The target was a phasin domain-containing protein from Fusarium.

Target sequence: MASSNKSNRAASTARDFNNTLSSIPAFEAMRFTANYARIAQAELQNCVYQELMVAVKEAANLLPDTFDEWPAEAEEINTRMEEKLKDFDKLAGGFKKFVENARVAAKSQR

Starting minibinder sequence: SRSLAKLFYLAPLLGPKFTADDIEKALKFVLMRLAEEGIENPTPEEIARIVEEFLEKNGMKFSEKDKKIISDILYQLATQ

Folding the sequences together gives this model.
């Protein structure tokens, strides 16, 4: 009945949007990424946070618009930051998940 | 267009100015506006226009560079 009644269709459409957003891996990964940056800013000393943001920007600049293989220079940056964060268990794990989300996205866009 | 992988690295650079909640609200707005306008295969330019409407309605001010990053994010999310 959802499609022929404006009221029922509007309610069904709103529920469909919510289901779509919550089930889209790319949206969940992007939400995680934005929250990770906020948590890192709150928990890291400012100089470490700034170093992380510079590293993320540097890695972003090395990533081509499309790619099959992760550029070696970007992987070196990822490894350096994982080592820098190793003593902050929660943030180290979050960074690894951040990188893994990006790797999954790169493979899925081929 | 920019890959999602690259955009995952660019999104944190927006920092607290464009939160995860803002991304969610923006995406809902984009999808609603596309449906209202009957746009099924949106172009990056159409997404950028709609994102600009969202930012203006919510009083959000960003550089042209940051608005482009936001628009690219929403384009990728809306066309997946």
């Amino acid at each position: 009945m959802a499609s022929s009644n404006k009221s029922n269709r509007a309610a069904s459409t709103a529920r469909d949007f919510n289901n779509t957003l919550s089930s889209i891996p790319a949206f969940e990964a992007m939400r995680f990424t934005a929250n990770y940056a906020r948590i890192a800013q709150a928990e890291l000393q400012n100089c470490v946070y700034q170093e992380l943001m510079v590293a993320v920007k540097e890695a972003a600049n090395l990533l081509p618009d499309t790619f099959d293989e992760w550029p070696a220079e970007a992987e070196e940056i990822n490894t350096r930051m994982e080592e820098k964060l190793k003593d902050f268990d929660k943030l180290a794990g979050g960074f690894k998940k951040f990188v893994e989300n990006a790797r999954v996205a790169a493979k899925s866009q081929r | 267009s920019r890959s999602l992988a690259k955009l995952f690295y660019l999104a944190p650079l927006l920092g607290p100015k464009f939160t995860a909640d803002d991304i969610e609200k923006a995406l809902k707005f984009v999808l609603m506006r596309l449906a209202e306008e009957g746009i099924e295969n949106p172009t990056p330019e159409e997404i950028a226009r709609i994102v600009e409407e969202f930012l203006e309605k919510n009083g959000m001010k960003f550089s042209e560079k940051d608005k482009k990053i936001i628009s690219d994010i929403l384009y990728q999310l809306a066309t997946q």

All structures and outcomes described here came from computation, and none was measured in the laboratory.

## Trial 1: Gln80His

Gln80His, at the binder's C-terminus, was predicted to be harmless but brought no advantage. The glutamine had only grazed target Ala26 and Gln109, and the histidine grazed Gln109 alone, so little seemed to depend on this side chain. The starting sequence remained the working design.

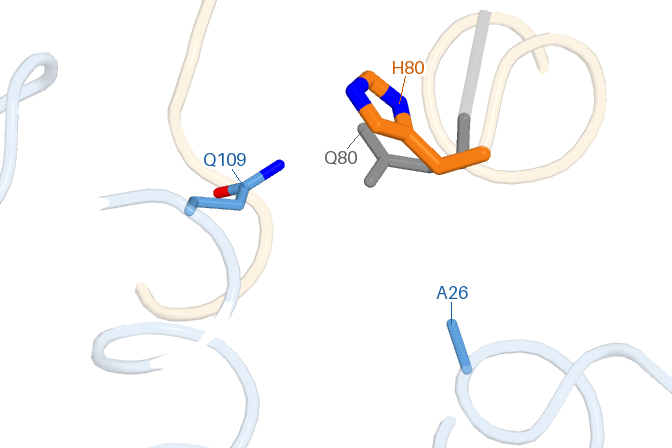
Gln80His beside target Ala26 and Gln109, with the old side chain in gray, the new one in orange and target residues in blue. The close-ups each come from a single predicted structure, whose polar contacts are dashed; only those that persist from model to model count as bonds in the text.

## Trial 2: Lys28Val

Lys28Val, in the binder's second helix, left the modelled interaction about as strong as before. The lysine had hydrogen-bonded to target Asn18 and rested against Leu21, whereas the shorter valine hardly reached either. That hydrogen bond was apparently dispensable, but with nothing gained, Lys28 stayed.

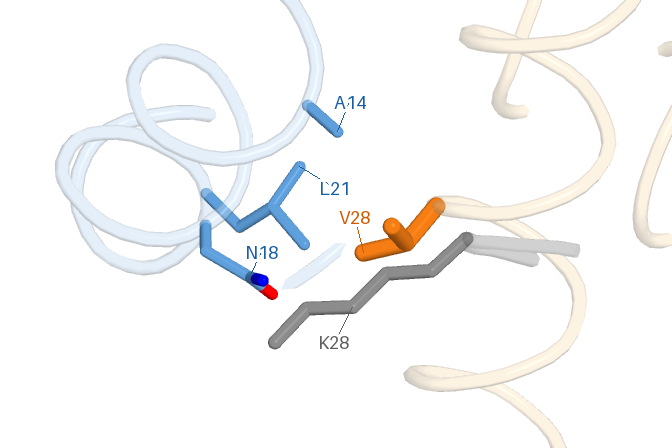
Lys28Val with target Ala14, Asn18 and Leu21.

## Trial 3: Ala11Pro

Ala11Pro, in the binder's first helix, was strongly disfavored by the calculation and was discarded. Where alanine had brushed target Met30, proline lay against both Met30 and Ala34. However, although some contacts formed elsewhere, binder Leu4 lost target Ala105 and its backbone hydrogen bond to Gln109, and binder Leu10 lost target Ala60. Proline cannot donate a backbone hydrogen bond and may have distorted the helix.

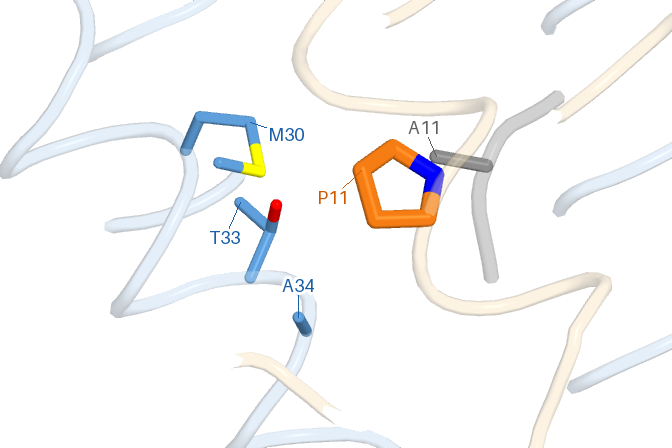
Ala11Pro with target Met30, Thr33 and Ala34.

## Trial 4: Pro16Thr

The calculation was indifferent to Pro16Thr, also in the first helix. Both residues made only glancing contact with target Gln41, suggesting that the proline ring contributed little here. The working design kept Pro16.

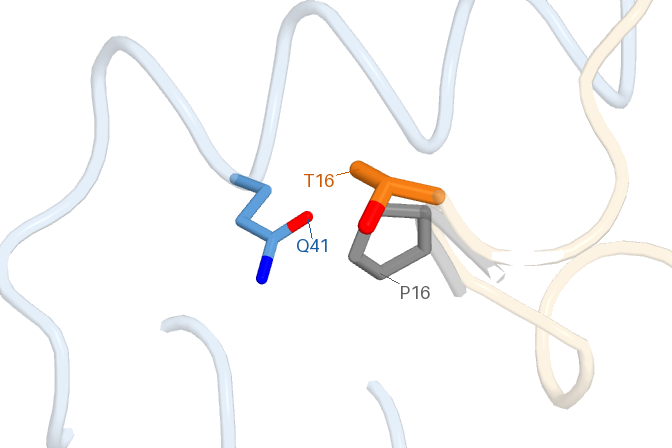
Pro16Thr near target Gln41.

## Trial 5: Ala5Lys

With Ala5Lys, early in the first helix, the modelled interaction got weaker. Alanine had nestled against target Phe67, Ala102 and Ala106. Lysine reached Trp70 and hydrogen-bonded to the backbone of Phe67 and Asp68, but gave up Ala102, and binder Leu4 lost its hydrogen bond to target Gln109. The new bonds may not have repaid the cost of fitting a charge into this largely nonpolar site. The mutation was rejected.

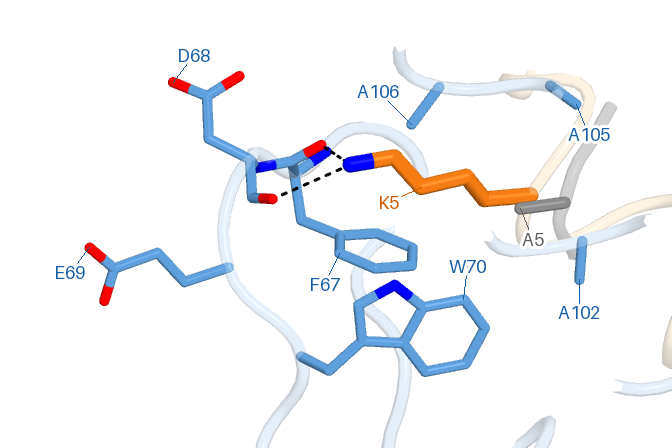
Ala5Lys among target Phe67, Asp68, Trp70, Ala102 and Ala106.

## Trial 6: Ala11Asp

Ala11Asp was predicted to be very harmful and was dropped. The aspartate made no lasting contact in place of alanine's light touch on target Met30, and binder Leu13 lost target Val56. These small changes did not explain so large a penalty. Aspartate, like proline, is poor in the middle of a helix, and its charge may also have been unwelcome near nonpolar target residues.

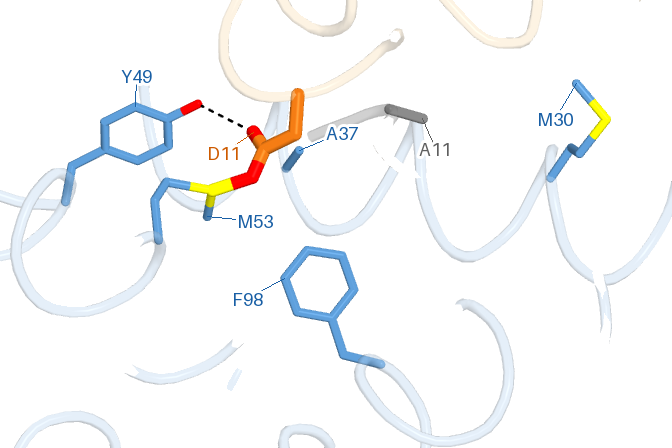
Ala11Asp with target Met30, Ala37, Tyr49, Met53 and Phe98.

## Trial 7: Ala5Leu

Ala5Leu weakened the modelled interaction, so Ala5 was retained. Leucine kept target Ala102 but exchanged Phe67 and Ala106 for Leu63 and Trp70. Further along the helix, binder Tyr9, Pro12 and Leu13 lost target Ala102, Phe98 and Val56, respectively. The branched side chain may have nudged the helix out of place despite its suitable nonpolar character.

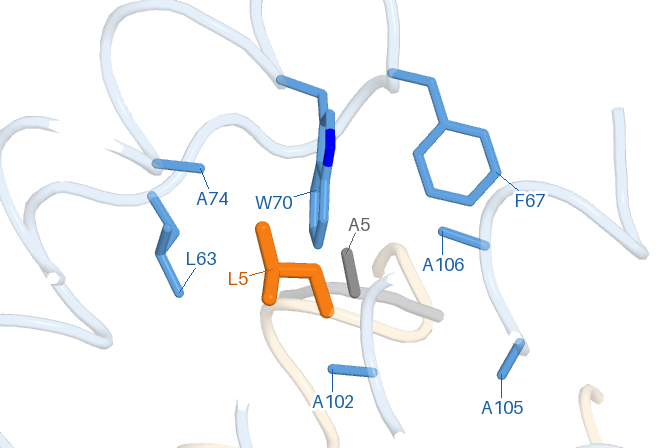
Ala5Leu among target Leu63, Phe67, Trp70, Ala102 and Ala106.

## Trial 8: Phe8Val

The calculation disfavored Phe8Val, in the first helix, and it was not adopted. The phenylalanine ring had spanned target Ala29, Met30, Asn101, Ala102 and Ala105. Valine kept Met30 and Ala102 and picked up Thr33 and Phe98, but lost the rest. A broad ring probably filled the space between these target helices better than a short, branched side chain.

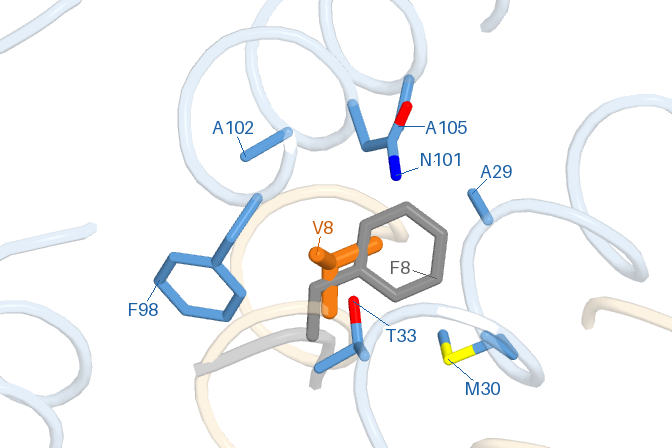
Phe8Val with target Ala29, Met30, Thr33, Phe98, Asn101, Ala102 and Ala105.

## Trial 9: Thr19Met

Thr19Met, in the loop after the first helix, made no appreciable difference to the modelled interaction. Methionine, like threonine, only skimmed target Ala34, so its extra length apparently found nothing to fill. The working design was unchanged.

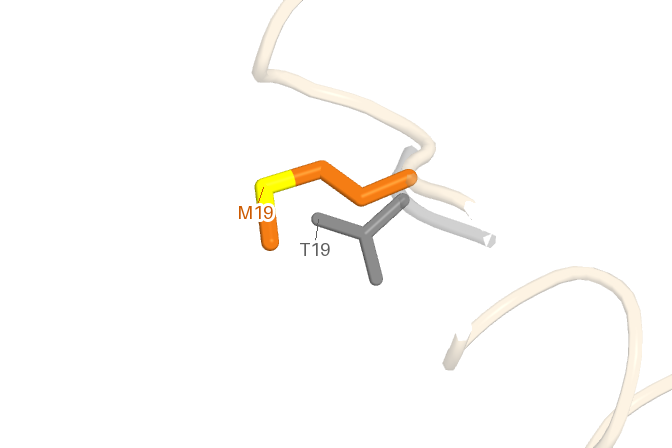
Thr19Met, with no target residue near enough to be drawn.

## Trial 10: Ile23Phe

Ile23Phe, in the second helix, was predicted to be harmless, though no improvement. Phenylalanine preserved isoleucine's contact with target Met30 and added Ala34. There seemed to be room for a larger nonpolar group but no reward for it, and Ile23 stayed.

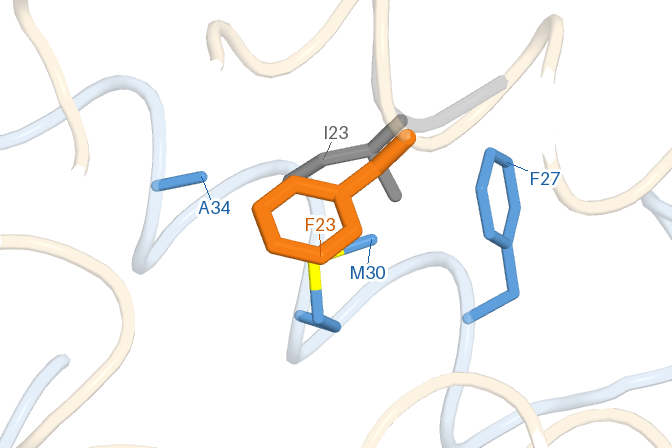
Ile23Phe with target Phe27, Met30 and Ala34.

## Trial 11: Ala5Met

Ala5Met was neither favored nor disfavored, and was not carried forward. Methionine retained alanine's contacts with target Phe67, Ala102 and Ala106 while extending to Leu63, Pro64 and Trp70. Unbranched and uncharged, it may have fitted where leucine and lysine disturbed neighboring contacts. Size alone therefore did not appear to be the obstacle at this position.

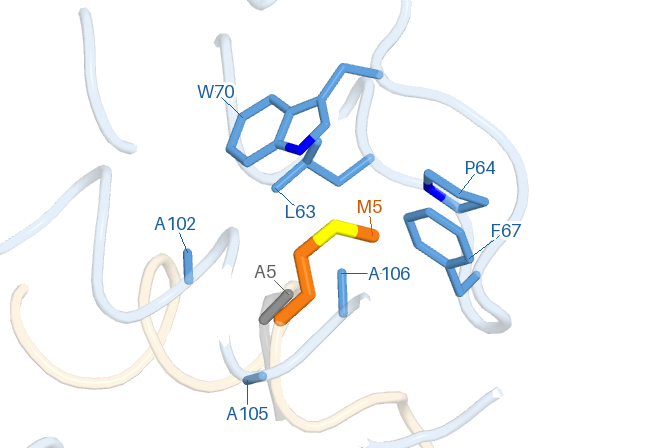
Ala5Met among target Leu63, Pro64, Phe67, Trp70, Ala102 and Ala106.

## Trial 12: Pro12Ser

After Pro12Ser, in the first helix, the modelled interaction was essentially unchanged. Proline had touched target Thr33 and Phe98, and serine kept only Phe98. Neither small residue seemed to contribute much, and the working design kept Pro12.

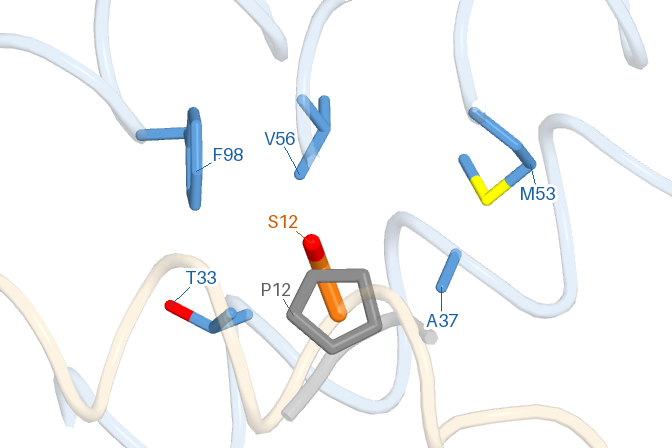
Pro12Ser with target Thr33, Ala37, Met53, Val56 and Phe98.

## Trial 13: Ile73Phe

Ile73Phe, in the binder's fourth helix, was predicted to be harmful and was rejected. Both side chains lay against target Met30, and binder Phe8 gained a contact with target Ala26, so the contacts did not account for the result. The ring may have crowded the binder's own packing.

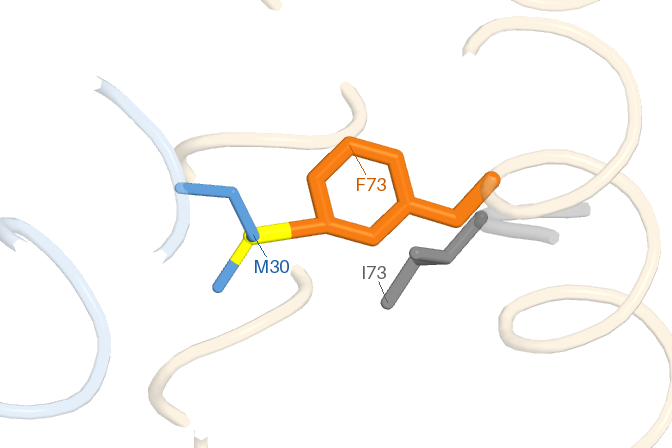
Ile73Phe against target Met30.

## Trial 14: Ser1Gly

Ser1Gly, at the binder's N-terminus, was neutral in the calculation. Serine had grazed target Asp65, and glycine grazed Asp65 and Thr66, consistent with a loosely engaged chain end. The starting sequence was still the working design.

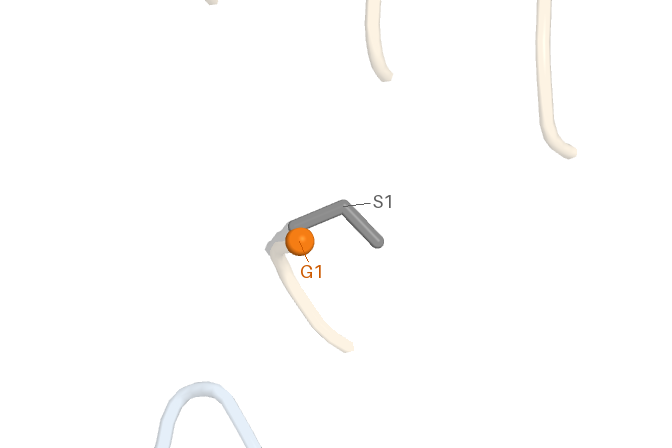
Ser1Gly, with no target residue close enough to appear.

## Trial 15: Phe8Tyr

Phe8Tyr made the modelled interaction stronger and entered the working design. Tyrosine preserved the ring's contacts with target Ala29, Met30, Asn101, Ala102 and Ala105. It added a hydrogen bond to the backbone of Ala26, and met Thr33 through both packing and a backbone hydrogen bond. The gain plausibly came from keeping the aromatic shape that valine lacked while adding a polar group with a partner in reach.

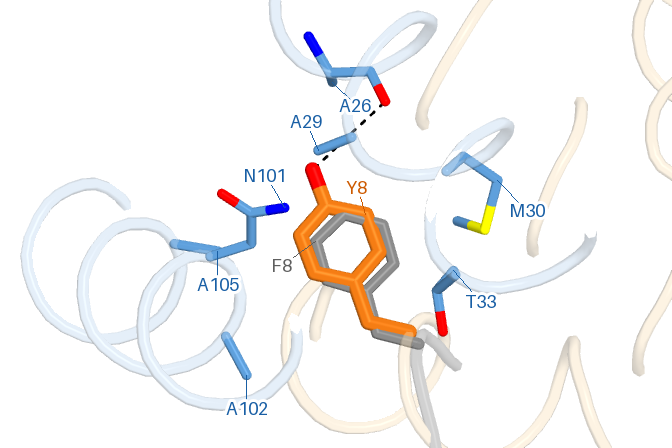
Phe8Tyr with target Ala26, Ala29, Met30, Thr33, Asn101, Ala102 and Ala105.

## Trial 16: Pro12Phe

Pro12Phe, made on the Tyr8 design, was predicted to be helpful and was carried forward. In that background proline had rested only on target Thr33, whereas phenylalanine also reached Tyr36, Ala37, Leu52, Met53, Val56 and Phe98. Binder Leu13 gained target Met53, and binder Pro16 settled against target Gln41. The ring apparently filled a hydrophobic pocket that proline and serine had left largely empty. This seemed to outweigh several losses: binder Ala5 and Leu10 parted from target Phe67 and Ala60, respectively, and binder Tyr8 lost its hydrogen bond to target Ala26.

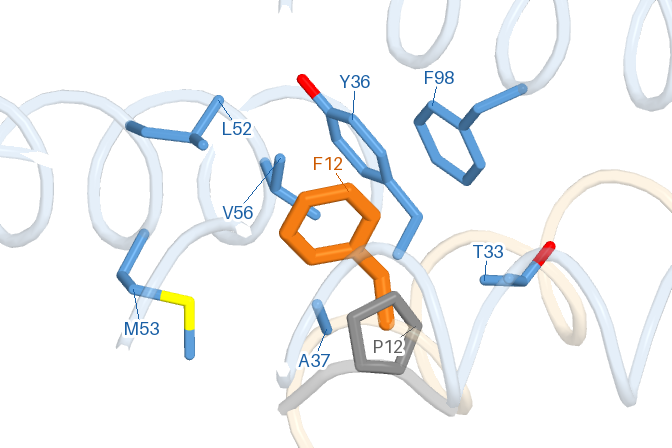
Pro12Phe among target Thr33, Tyr36, Ala37, Leu52, Met53, Val56 and Phe98.

## Trial 17: Phe12Glu

With Phe12Glu the modelled interaction got far weaker, and Phe12 was retained. The variant could not be placed reliably on the target, so no contacts could be assigned to the glutamate. Since serine had been tolerated in the starting design, loss of the ring was probably only part of the problem. Burying a negative charge among target Leu52, Met53, Val56 and Phe98 was likely to be costly in itself.

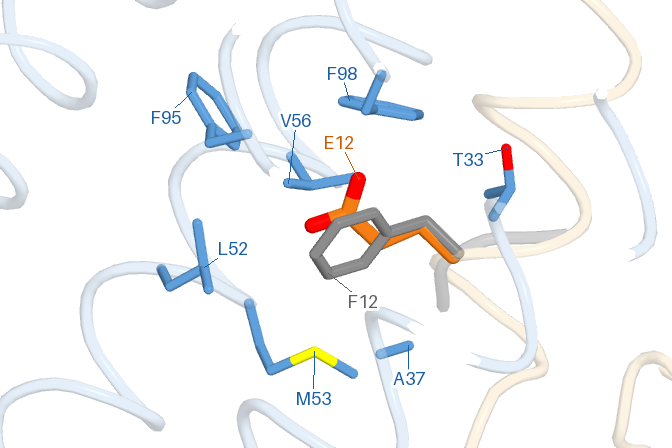
Phe12Glu, with the variant overlaid on the earlier design's pose, among target Thr33, Leu52, Met53, Val56 and Phe98.

## The final design

The best design combined Phe8Tyr and Pro12Phe. Its modelled interaction was much stronger than that of the starting sequence, and its interface was predicted with confidence.

Final sequence: SRSLAKLYYLAFLLGPKFTADDIEKALKFVLMRLAEEGIENPTPEEIARIVEEFLEKNGMKFSEKDKKIISDILYQLATQ

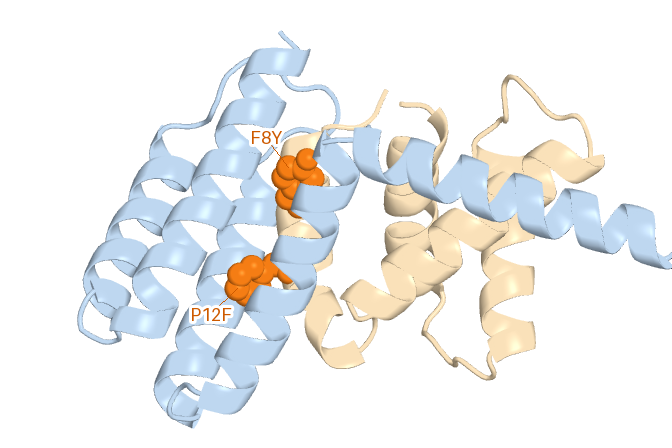
The whole final complex, with the target in pale blue, the binder in pale orange and the side chains that differ from the start as orange spheres.

## What the predictions favored

The binder's first helix carried most of the interface, and the predictions favored aromatic side chains along it. Position 12 did best with phenylalanine, in the pocket around target Tyr36, Leu52, Met53, Val56 and Phe98. Position 8 did best with tyrosine, lying between target Ala29 and Met30 on one side and Asn101, Ala102 and Ala105 on the other, although its hydrogen bonds did not persist in the final model. Position 5 suited alanine or flexible methionine, and alanine was the best residue tried at position 11.

Other contacts were present from start to finish but were never tested by mutation. Binder Tyr9 lay among target Val56, Leu63, Trp70 and Phe98 and hydrogen-bonded to Asn78. Binder Ser3 and Lys6 held target Asp65 through a backbone hydrogen bond and a salt bridge, respectively. Binder Leu27, Leu31 and Leu77 covered a nonpolar patch formed by target Phe17, Leu21 and Phe27.

The substitutions tried at binder positions 1, 16, 19, 23, 28 and 80 made little difference, and additional contacts alone did not guarantee a predicted gain. The calculation disfavored valine at position 8, lysine or leucine at position 5 and phenylalanine at position 73. It argued most strongly against proline or aspartate at position 11 and glutamate in the hydrophobic pocket at position 12.